Side-chain swaps in a nanobody against an AtuA-like ferredoxin-fold protein

The target is an AtuA-like ferredoxin-fold domain-containing protein from Pseudomonadota: MTTMPLHRLAHARTGDKGNRLSVSLIAHDPADWGLLTREVTEARVLALFAHRGASAVRHYLVPQLHAMNFVIEDALEGGSNTALCLGAHGKTLSYLLLGMEIDPDAGKYQPL

The starting binder is a 119-residue nanobody: QLQLVESGGGLVQPGGSLRLSCEASGSVSDDNTYAWYRQAPGKQRELVAWIMYLGEALYADSVKGRFTISRDNAKNTVYLQMNSLRPEDTAIYYCAAAELIGGTQYTHWGKGTPVTVSS

Computed backbone of the complex, before any changes:
Amino acid sequence: MTTMPLHRLAHARTGDKGNRLSVSLIAHDPADWGLLTREVTEARVLALFAHRGASAVRHYLVPQLHAMNFVIEDALEGGSNTALCLGAHGKTLSYLLLGMEIDPDAGKYQPL
Amino acid sequence: QLQLVESGGGLVQPGGSLRLSCEASGSVSDDNTYAWYRQAPGKQRELVAWIMYLGEALYADSVKGRFTISRDNAKNTVYLQMNSLRPEDTAIYYCAAAELIGGTQYTHWGKGTPVTVSS
């Protein structure tokens, strides 16, 4: 069993306003849509951004485009006070999301 | 109740442009995301474009590079700028809003505005 980073399966588009980050995740291959919806959950995204102060995550599904959008609250609080952290944070933080480890067999194996 | 009213549809020649508007009223939230769908006679309704809370947009492949979705939250209005129109873009265009209630995504529909692309 081998995991892979999310960037192998999807690309991201980002926006931010104030302390809120918006990341859209678009599957490279439509066949991976089910895997992405099972593996990239609000709980996992919240955990990934918790060190930056993230307090809540919502997501919208766009199945016909094999995409989802995450809205991450307070995602910029932990890094907002330096020039390196300002202005480019959405793009940098999308790379954090794209590093999530995905188990390609998640949900396929059912013990008897 | 959230209400959506589309306008701007009409008859246009191939290669022409048209701008659709969708005004949201009632229980409007800035957090809503919006989409344009279309339905040609005898076909299933299909997604055209989706716009997220912060203005990020996603497009169906058939319209990429020709259509632009945008939103003006101050006016509670969503737009679809349609350029380089083709006869296959002929359809009724529906505005839709997605909102989350208790973690469940619900879709609200407008009444539709017809677009005909014909010479």

The site is mostly a face of β-strands. The target offers Tyr60, Val62 and Ile26 for packing, Ser22, Ser24 and Asn69 for hydrogen bonding, and positive charge at Arg13, Arg20 and Arg58, while a helical segment adds Gln64 and Leu65. The nanobody engages it with all three CDR loops and part of its framework. Numbering runs sequentially along each chain and follows no antibody scheme. All structures here are models, and every binding outcome is computed rather than measured.

The first design, Asp31→Ala in CDR1, leaves the binder's predicted hold about as it was. Alanine gives up the salt bridges to target Arg20 and Arg58, but rests against Arg58 and keeps the backbone hydrogen bond to Tyr60. The charge pairs seem to add little net benefit here. The start remains the running best.

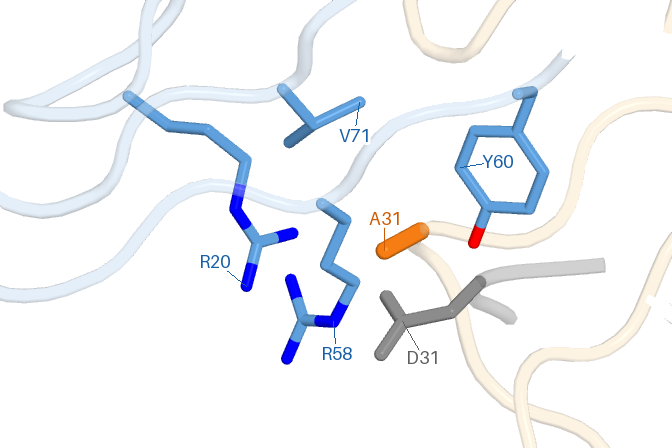
Asp31→Ala, with the old side chain gray, the new one orange, and target Arg20, Arg58, Tyr60 and Val71 blue. These views use one predicted model apiece and draw its polar contacts as dashes; a bond that most other predictions lack is treated as absent in the text.

With Leu100→Lys in CDR3, predicted binding moves downward. Leucine lies against target Arg58 and Tyr60, whereas the lysine variant cannot be placed reliably. Trading a hydrophobic contact for a positive charge beside an arginine is a plausible cause.

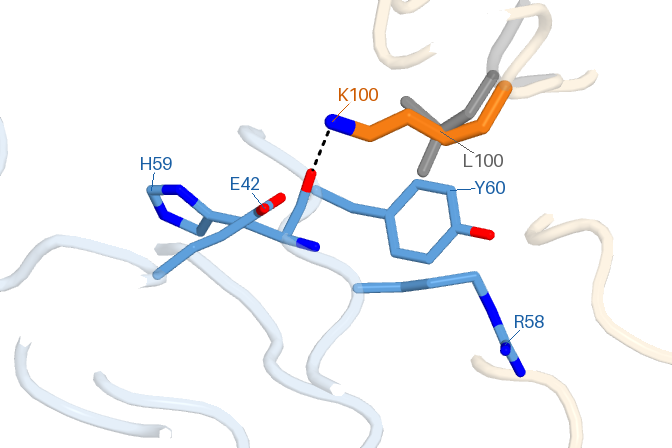
Leu100→Lys near target Glu42, Arg58, His59 and Tyr60.

Gln105→Met, also in CDR3, is worth a look because it greatly impairs modelled binding. Glutamine leans on target Tyr60 and hydrogen-bonds to the backbone of Leu61. Methionine has similar reach but no amide to make that bond, which may be why the model finds no convincing way to dock it.

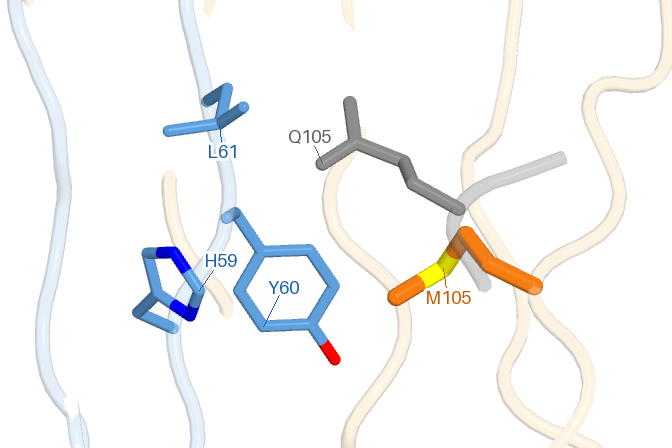
Gln105→Met laid onto the earlier pose, with target His59, Tyr60 and Leu61.

Glu56→Leu + Gln105→Asn loosens the predicted hold. In the running best, Glu56 of CDR2 hydrogen-bonds to target Ser22, which a leucine side chain cannot do, and asparagine may be too short to reach target Leu61. The new pose is uncertain, and the two effects cannot be separated.

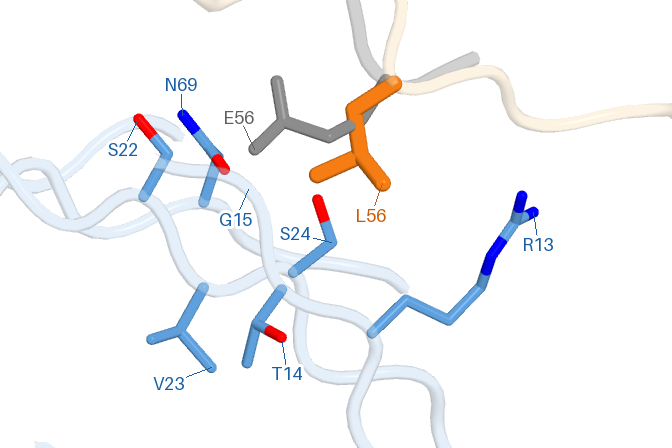
The Glu56→Leu swap among target Arg13, Ser22, Ser24 and Asn69.

For Tyr59→Phe + Gln105→Tyr, the direction of computed binding is steeply downward. Binder Tyr59 only grazes target Leu65, while the second swap puts a bulky ring in place of the amide that bonds to target Leu61. I suspect the latter, though there is no trustworthy pose to check.

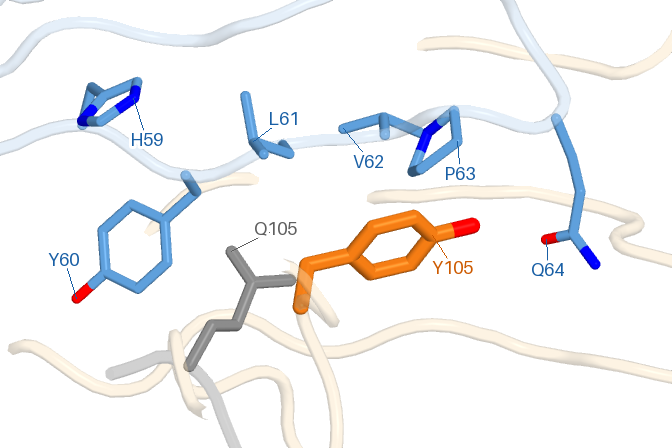
Gln105→Tyr laid onto the earlier pose, beside target His59 through Gln64.

Gln105→Val severely impairs predicted binding. Short, branched and nonpolar, valine cannot replace the bond to target Leu61, and the complex is again poorly defined. Taken with methionine, it suggests that hydrophobic packing is no substitute for glutamine's polar tip.

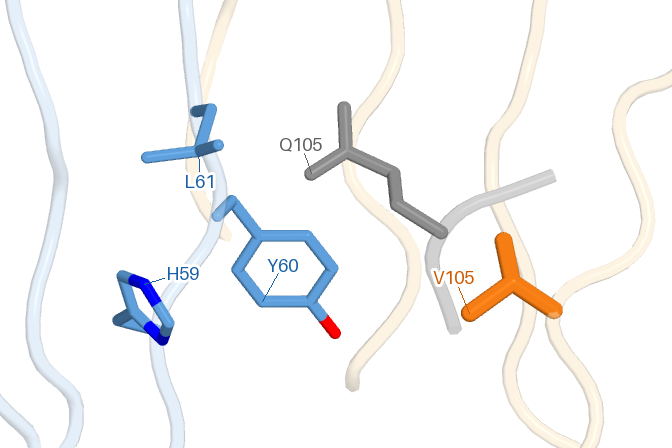
Gln105→Val laid onto the earlier pose, with target His59, Tyr60 and Leu61.

Tyr53→Pro in CDR2 leaves the modelled hold tighter than the start's. Tyrosine packs against target Arg20 and hydrogen-bonds to it; proline instead meets Tyr60 and Val71. Neighbouring binder Leu54 leaves target Gly15 and picks up Arg20 and Val71, while binder Gln105 comes off Tyr60. Proline restricts the backbone, so it may favor a loop shape that fits these strands more closely. This becomes the running best.

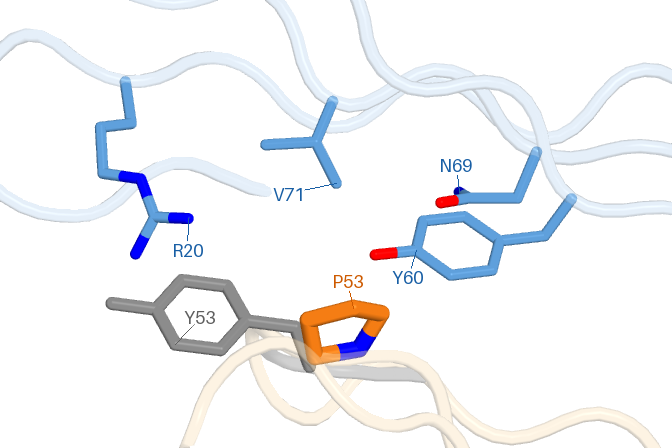
Tyr53→Pro with target Arg20, Tyr60, Asn69 and Val71.

Adding Thr33→Ala in CDR1 sends predicted binding upward. Both side chains sit against target Tyr60, and the only change elsewhere is that binder Leu58 eases away from target Leu65, so the contacts do not explain the gain. The running best now carries Ala33 and Pro53.

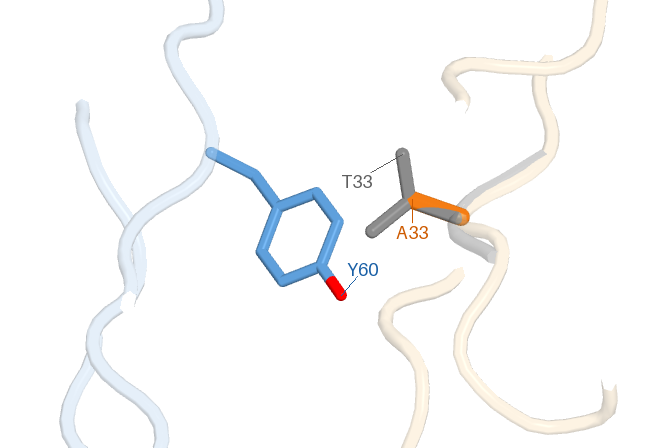
Thr33→Ala beside target Tyr60.

Pro53→Ser + Glu56→Tyr deserves a look, as it sharply weakens expected binding. In the running best, Glu56 now hydrogen-bonds to target Ser22, Ser24, Asn69 and the Gly15 backbone. Tyrosine replaces that network with packing against Arg13 and Ser24. Serine loses proline's contact with target Tyr60 and merely brushes Arg20, and binder Tyr37 loses a hydrogen bond to target Gln64. Either swap could contribute.

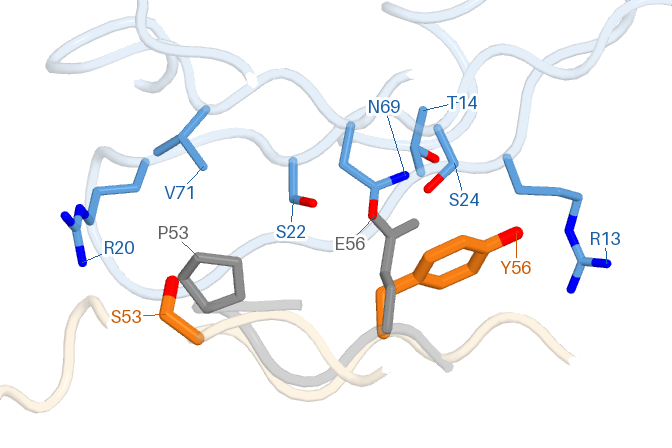
Pro53→Ser + Glu56→Tyr with target Arg13, Arg20, Ser22, Ser24 and Asn69.

Leu58→Val + Tyr59→Phe, both in CDR2, leaves the predicted hold far looser. Leu58 lightly touches target Arg13, Ser24, Val62, Leu65 and Ala67, whereas valine settles against Leu65 alone. Either ring at binder position 59 just skims that same leucine. The longer reach of Leu58 may matter, but this pair does not isolate it.

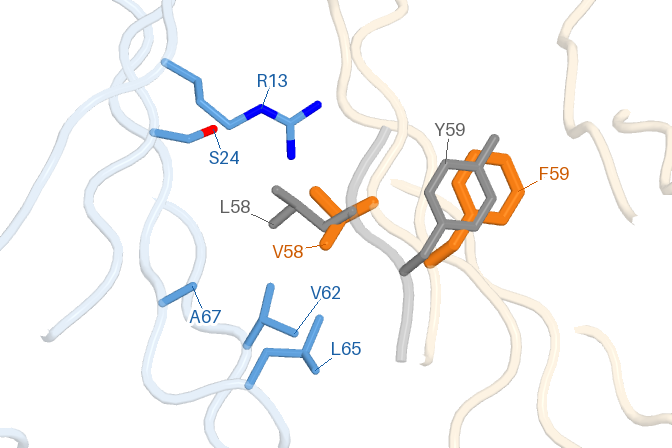
Leu58→Val + Tyr59→Phe with target Arg13, Ser24, Val62, Leu65 and Ala67.

With Asp31→Tyr + Met52→His, computed binding goes down. Tyrosine exchanges the salt bridges for hydrogen bonds to target Arg20 and Glu73, and lies against Arg20 and Arg58. Histidine, in CDR2, keeps methionine's contact with target Asn69, adds Ser22 and bonds to the Phe70 backbone. The new bonds may not repay the cost of stripping water from polar groups.

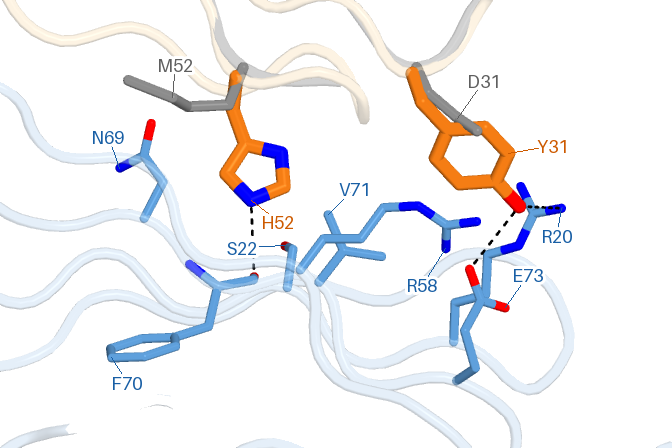
Asp31→Tyr + Met52→His with target Arg20, Arg58, Asn69, Phe70 and Glu73.

Ala98→Pro, at the base of CDR3, greatly impairs modelled binding. Alanine scarcely reaches target Tyr60; proline packs against it, and binder Leu58 gains packing with target Ile26 and Leu65. Nothing there accounts for the loss. Perhaps proline, lacking a backbone NH, disturbs the strand leading into the loop.

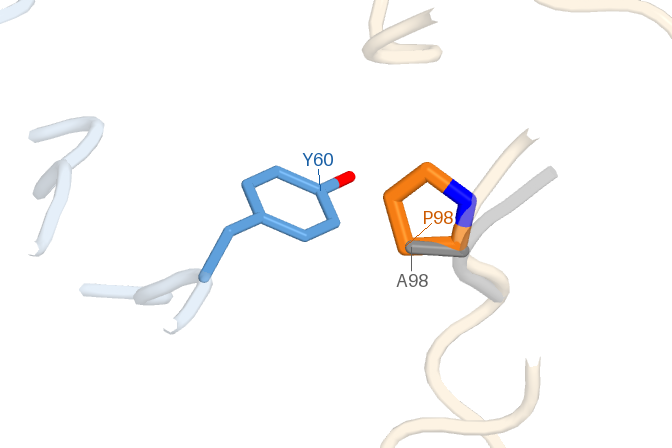
Ala98→Pro beside target Tyr60.

Leu58→Arg makes the expected grip much looser. The leucine's light contacts give way to a complex that cannot be modelled with confidence. A long cation is probably ill suited to a patch lined by target Val62, Leu65 and Ala67, with Arg13 close enough to repel it.

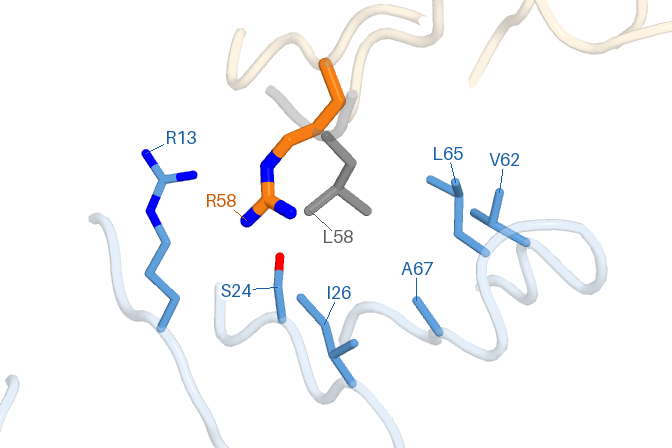
Leu58→Arg among target Arg13, Ile26, Val62, Leu65 and Ala67.

For Leu58→Val + Leu100→Ile, predicted binding falls a long way. Valine again contacts only target Leu65, and isoleucine keeps target Tyr60 but loses Arg58. Both swaps move the branch point next to the backbone, changing shape while staying hydrophobic. Val58 is a suspect, since both designs containing it fare so poorly, but neither tests it alone.

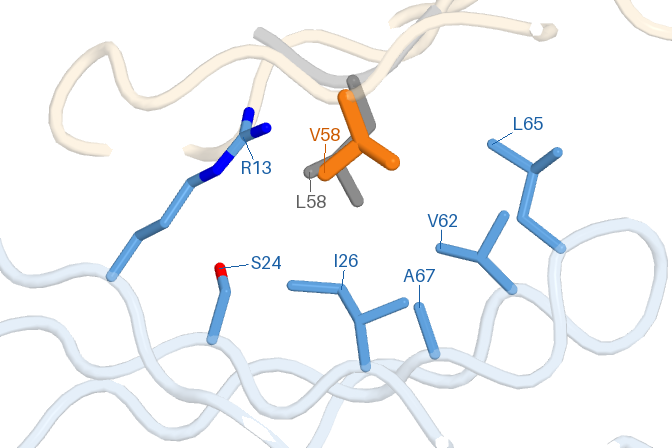
The Leu58→Val swap with target Ser24, Ile26, Val62 and Leu65.

Glu56→Tyr on its own is worth a look because it severely weakens computed binding. The ring again lies against target Arg13 and Ser24, and the hydrogen bonds to Gly15, Ser22, Ser24 and Asn69 disappear. This swap is thus enough for a large loss even with Pro53 in place, probably because a carboxylate can accept bonds from several donors at once.

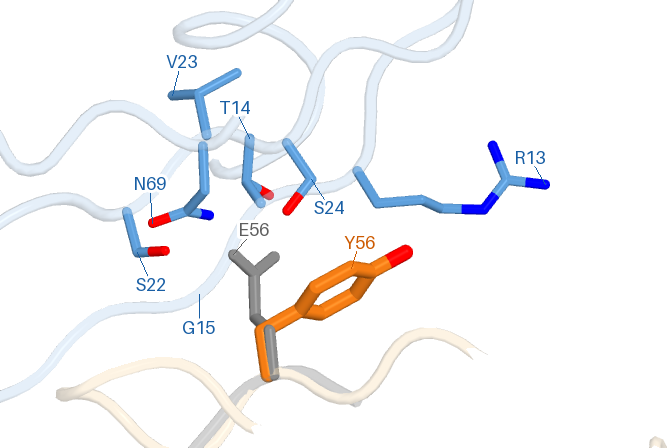
Glu56→Tyr among target Arg13, Gly15, Ser22, Ser24 and Asn69.

Pro53→Phe leaves the modelled hold looser than in the running best. Phenylalanine contacts target Arg20 and Val71 instead of Tyr60. Binder Leu54 loses target Arg20 and binder Tyr37 loses target Gln64, although binder Trp50 and Met52 gain Tyr60. Both aromatics tried here trail proline, consistent with a preference for a compact, constrained residue.

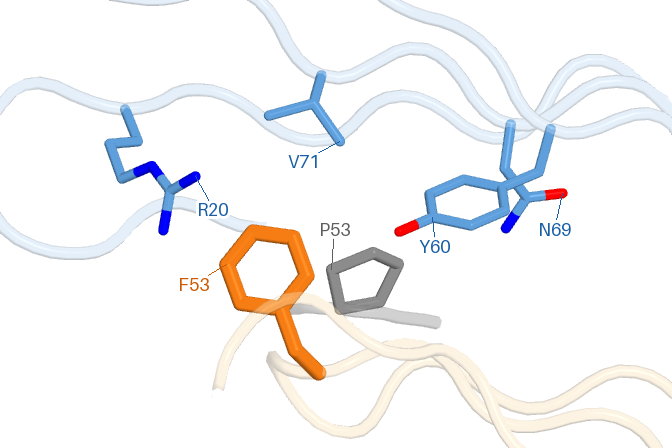
Pro53→Phe with target Arg20, Tyr60, Asn69 and Val71.

Asp31→Glu + Leu100→Tyr moves predicted binding downward. The longer acid keeps the salt bridge to target Arg58, loses the one to Arg20 and approaches the like charge of Glu73. Tyrosine preserves leucine's packing and adds a hydrogen bond to target Glu42. Repulsion may outweigh that addition, though the larger ring could carry its own cost.

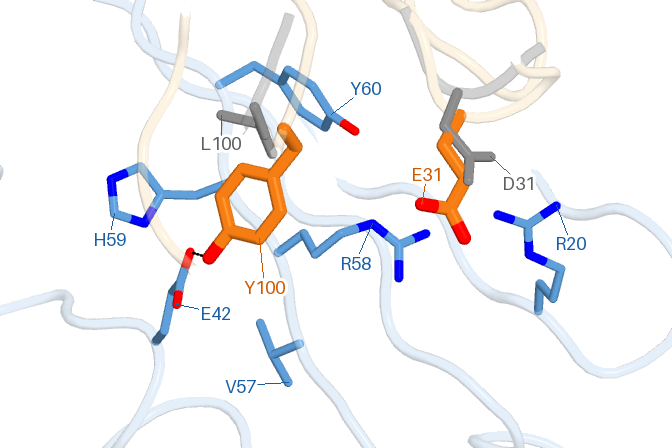
Asp31→Glu + Leu100→Tyr with target Arg20, Glu42, Arg58 and Tyr60.

Met52→Phe + Thr107→Tyr improves expected binding. Where methionine meets only target Asn69, phenylalanine also reaches Tyr60 and Val62, and binder Leu58 settles onto target Ile26 and Leu65. In CDR3, threonine has no lasting target contact and tyrosine just grazes Leu61. Fuller packing at position 52 looks the likelier explanation, but neither swap is tested alone. Both are carried forward.

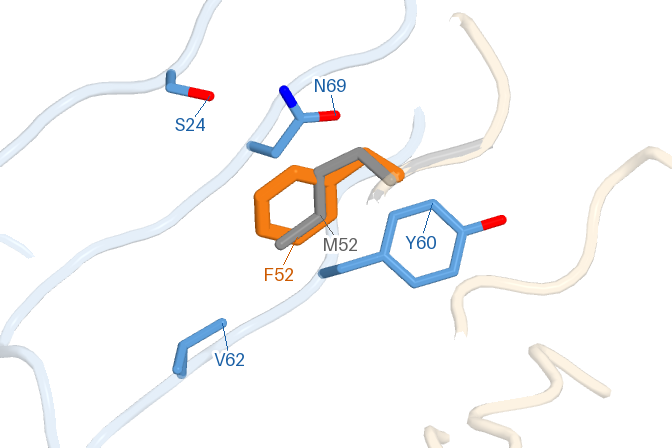
The Met52→Phe swap with target Ser24, Tyr60, Val62 and Asn69.

The best design overall combines Thr33→Ala + Met52→Phe + Tyr53→Pro + Thr107→Tyr and is predicted to bind far better than the start, with a confidently modelled interface: QLQLVESGGGLVQPGGSLRLSCEASGSVSDDNAYAWYRQAPGKQRELVAWIFPLGEALYADSVKGRFTISRDNAKNTVYLQMNSLRPEDTAIYYCAAAELIGGTQYYHWGKGTPVTVSS

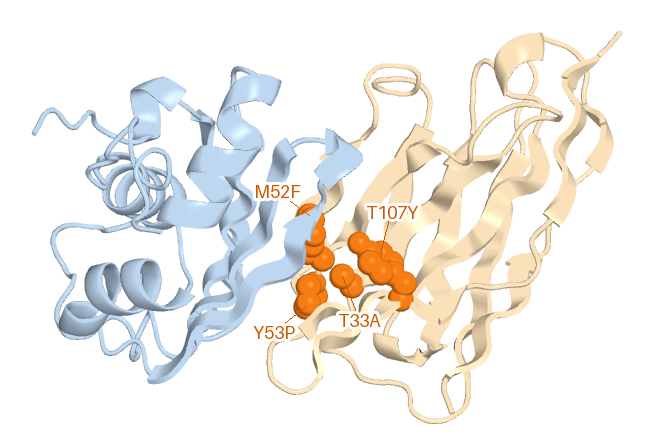
The final complex, with the target pale blue, the binder pale orange and the side chains that differ from the start as orange spheres.

The predictions favor a binder whose CDR2 fits closely against the target's strands. That means compact proline at 53 against target Tyr60 and Val71, with binder Leu54 spreading toward target Arg20, and leucine at 58 over target Ile26 and Leu65. Phenylalanine at 52 is favored, at least together with tyrosine at 107. Around target Tyr60, the models prefer small alanine at 33 and hydrophobic leucine at 100. Binder Tyr37 and Leu47 cover the helical edge and Trp50 meets target Val62, though these, like Leu54, are never varied.

The polar groups most worth keeping appear to be binder Glu56, bonded into the target's Ser22, Ser24 and Asn69 cluster, and binder Gln105, bonded to the target's Leu61 backbone. The salt bridges of binder Asp31 look more dispensable. The predictions argue against positive charge at binder positions 58 and 100, aromatic rings at 53 and 56, proline at 98 and nonpolar replacements at 105, and they suggest caution with valine at 58.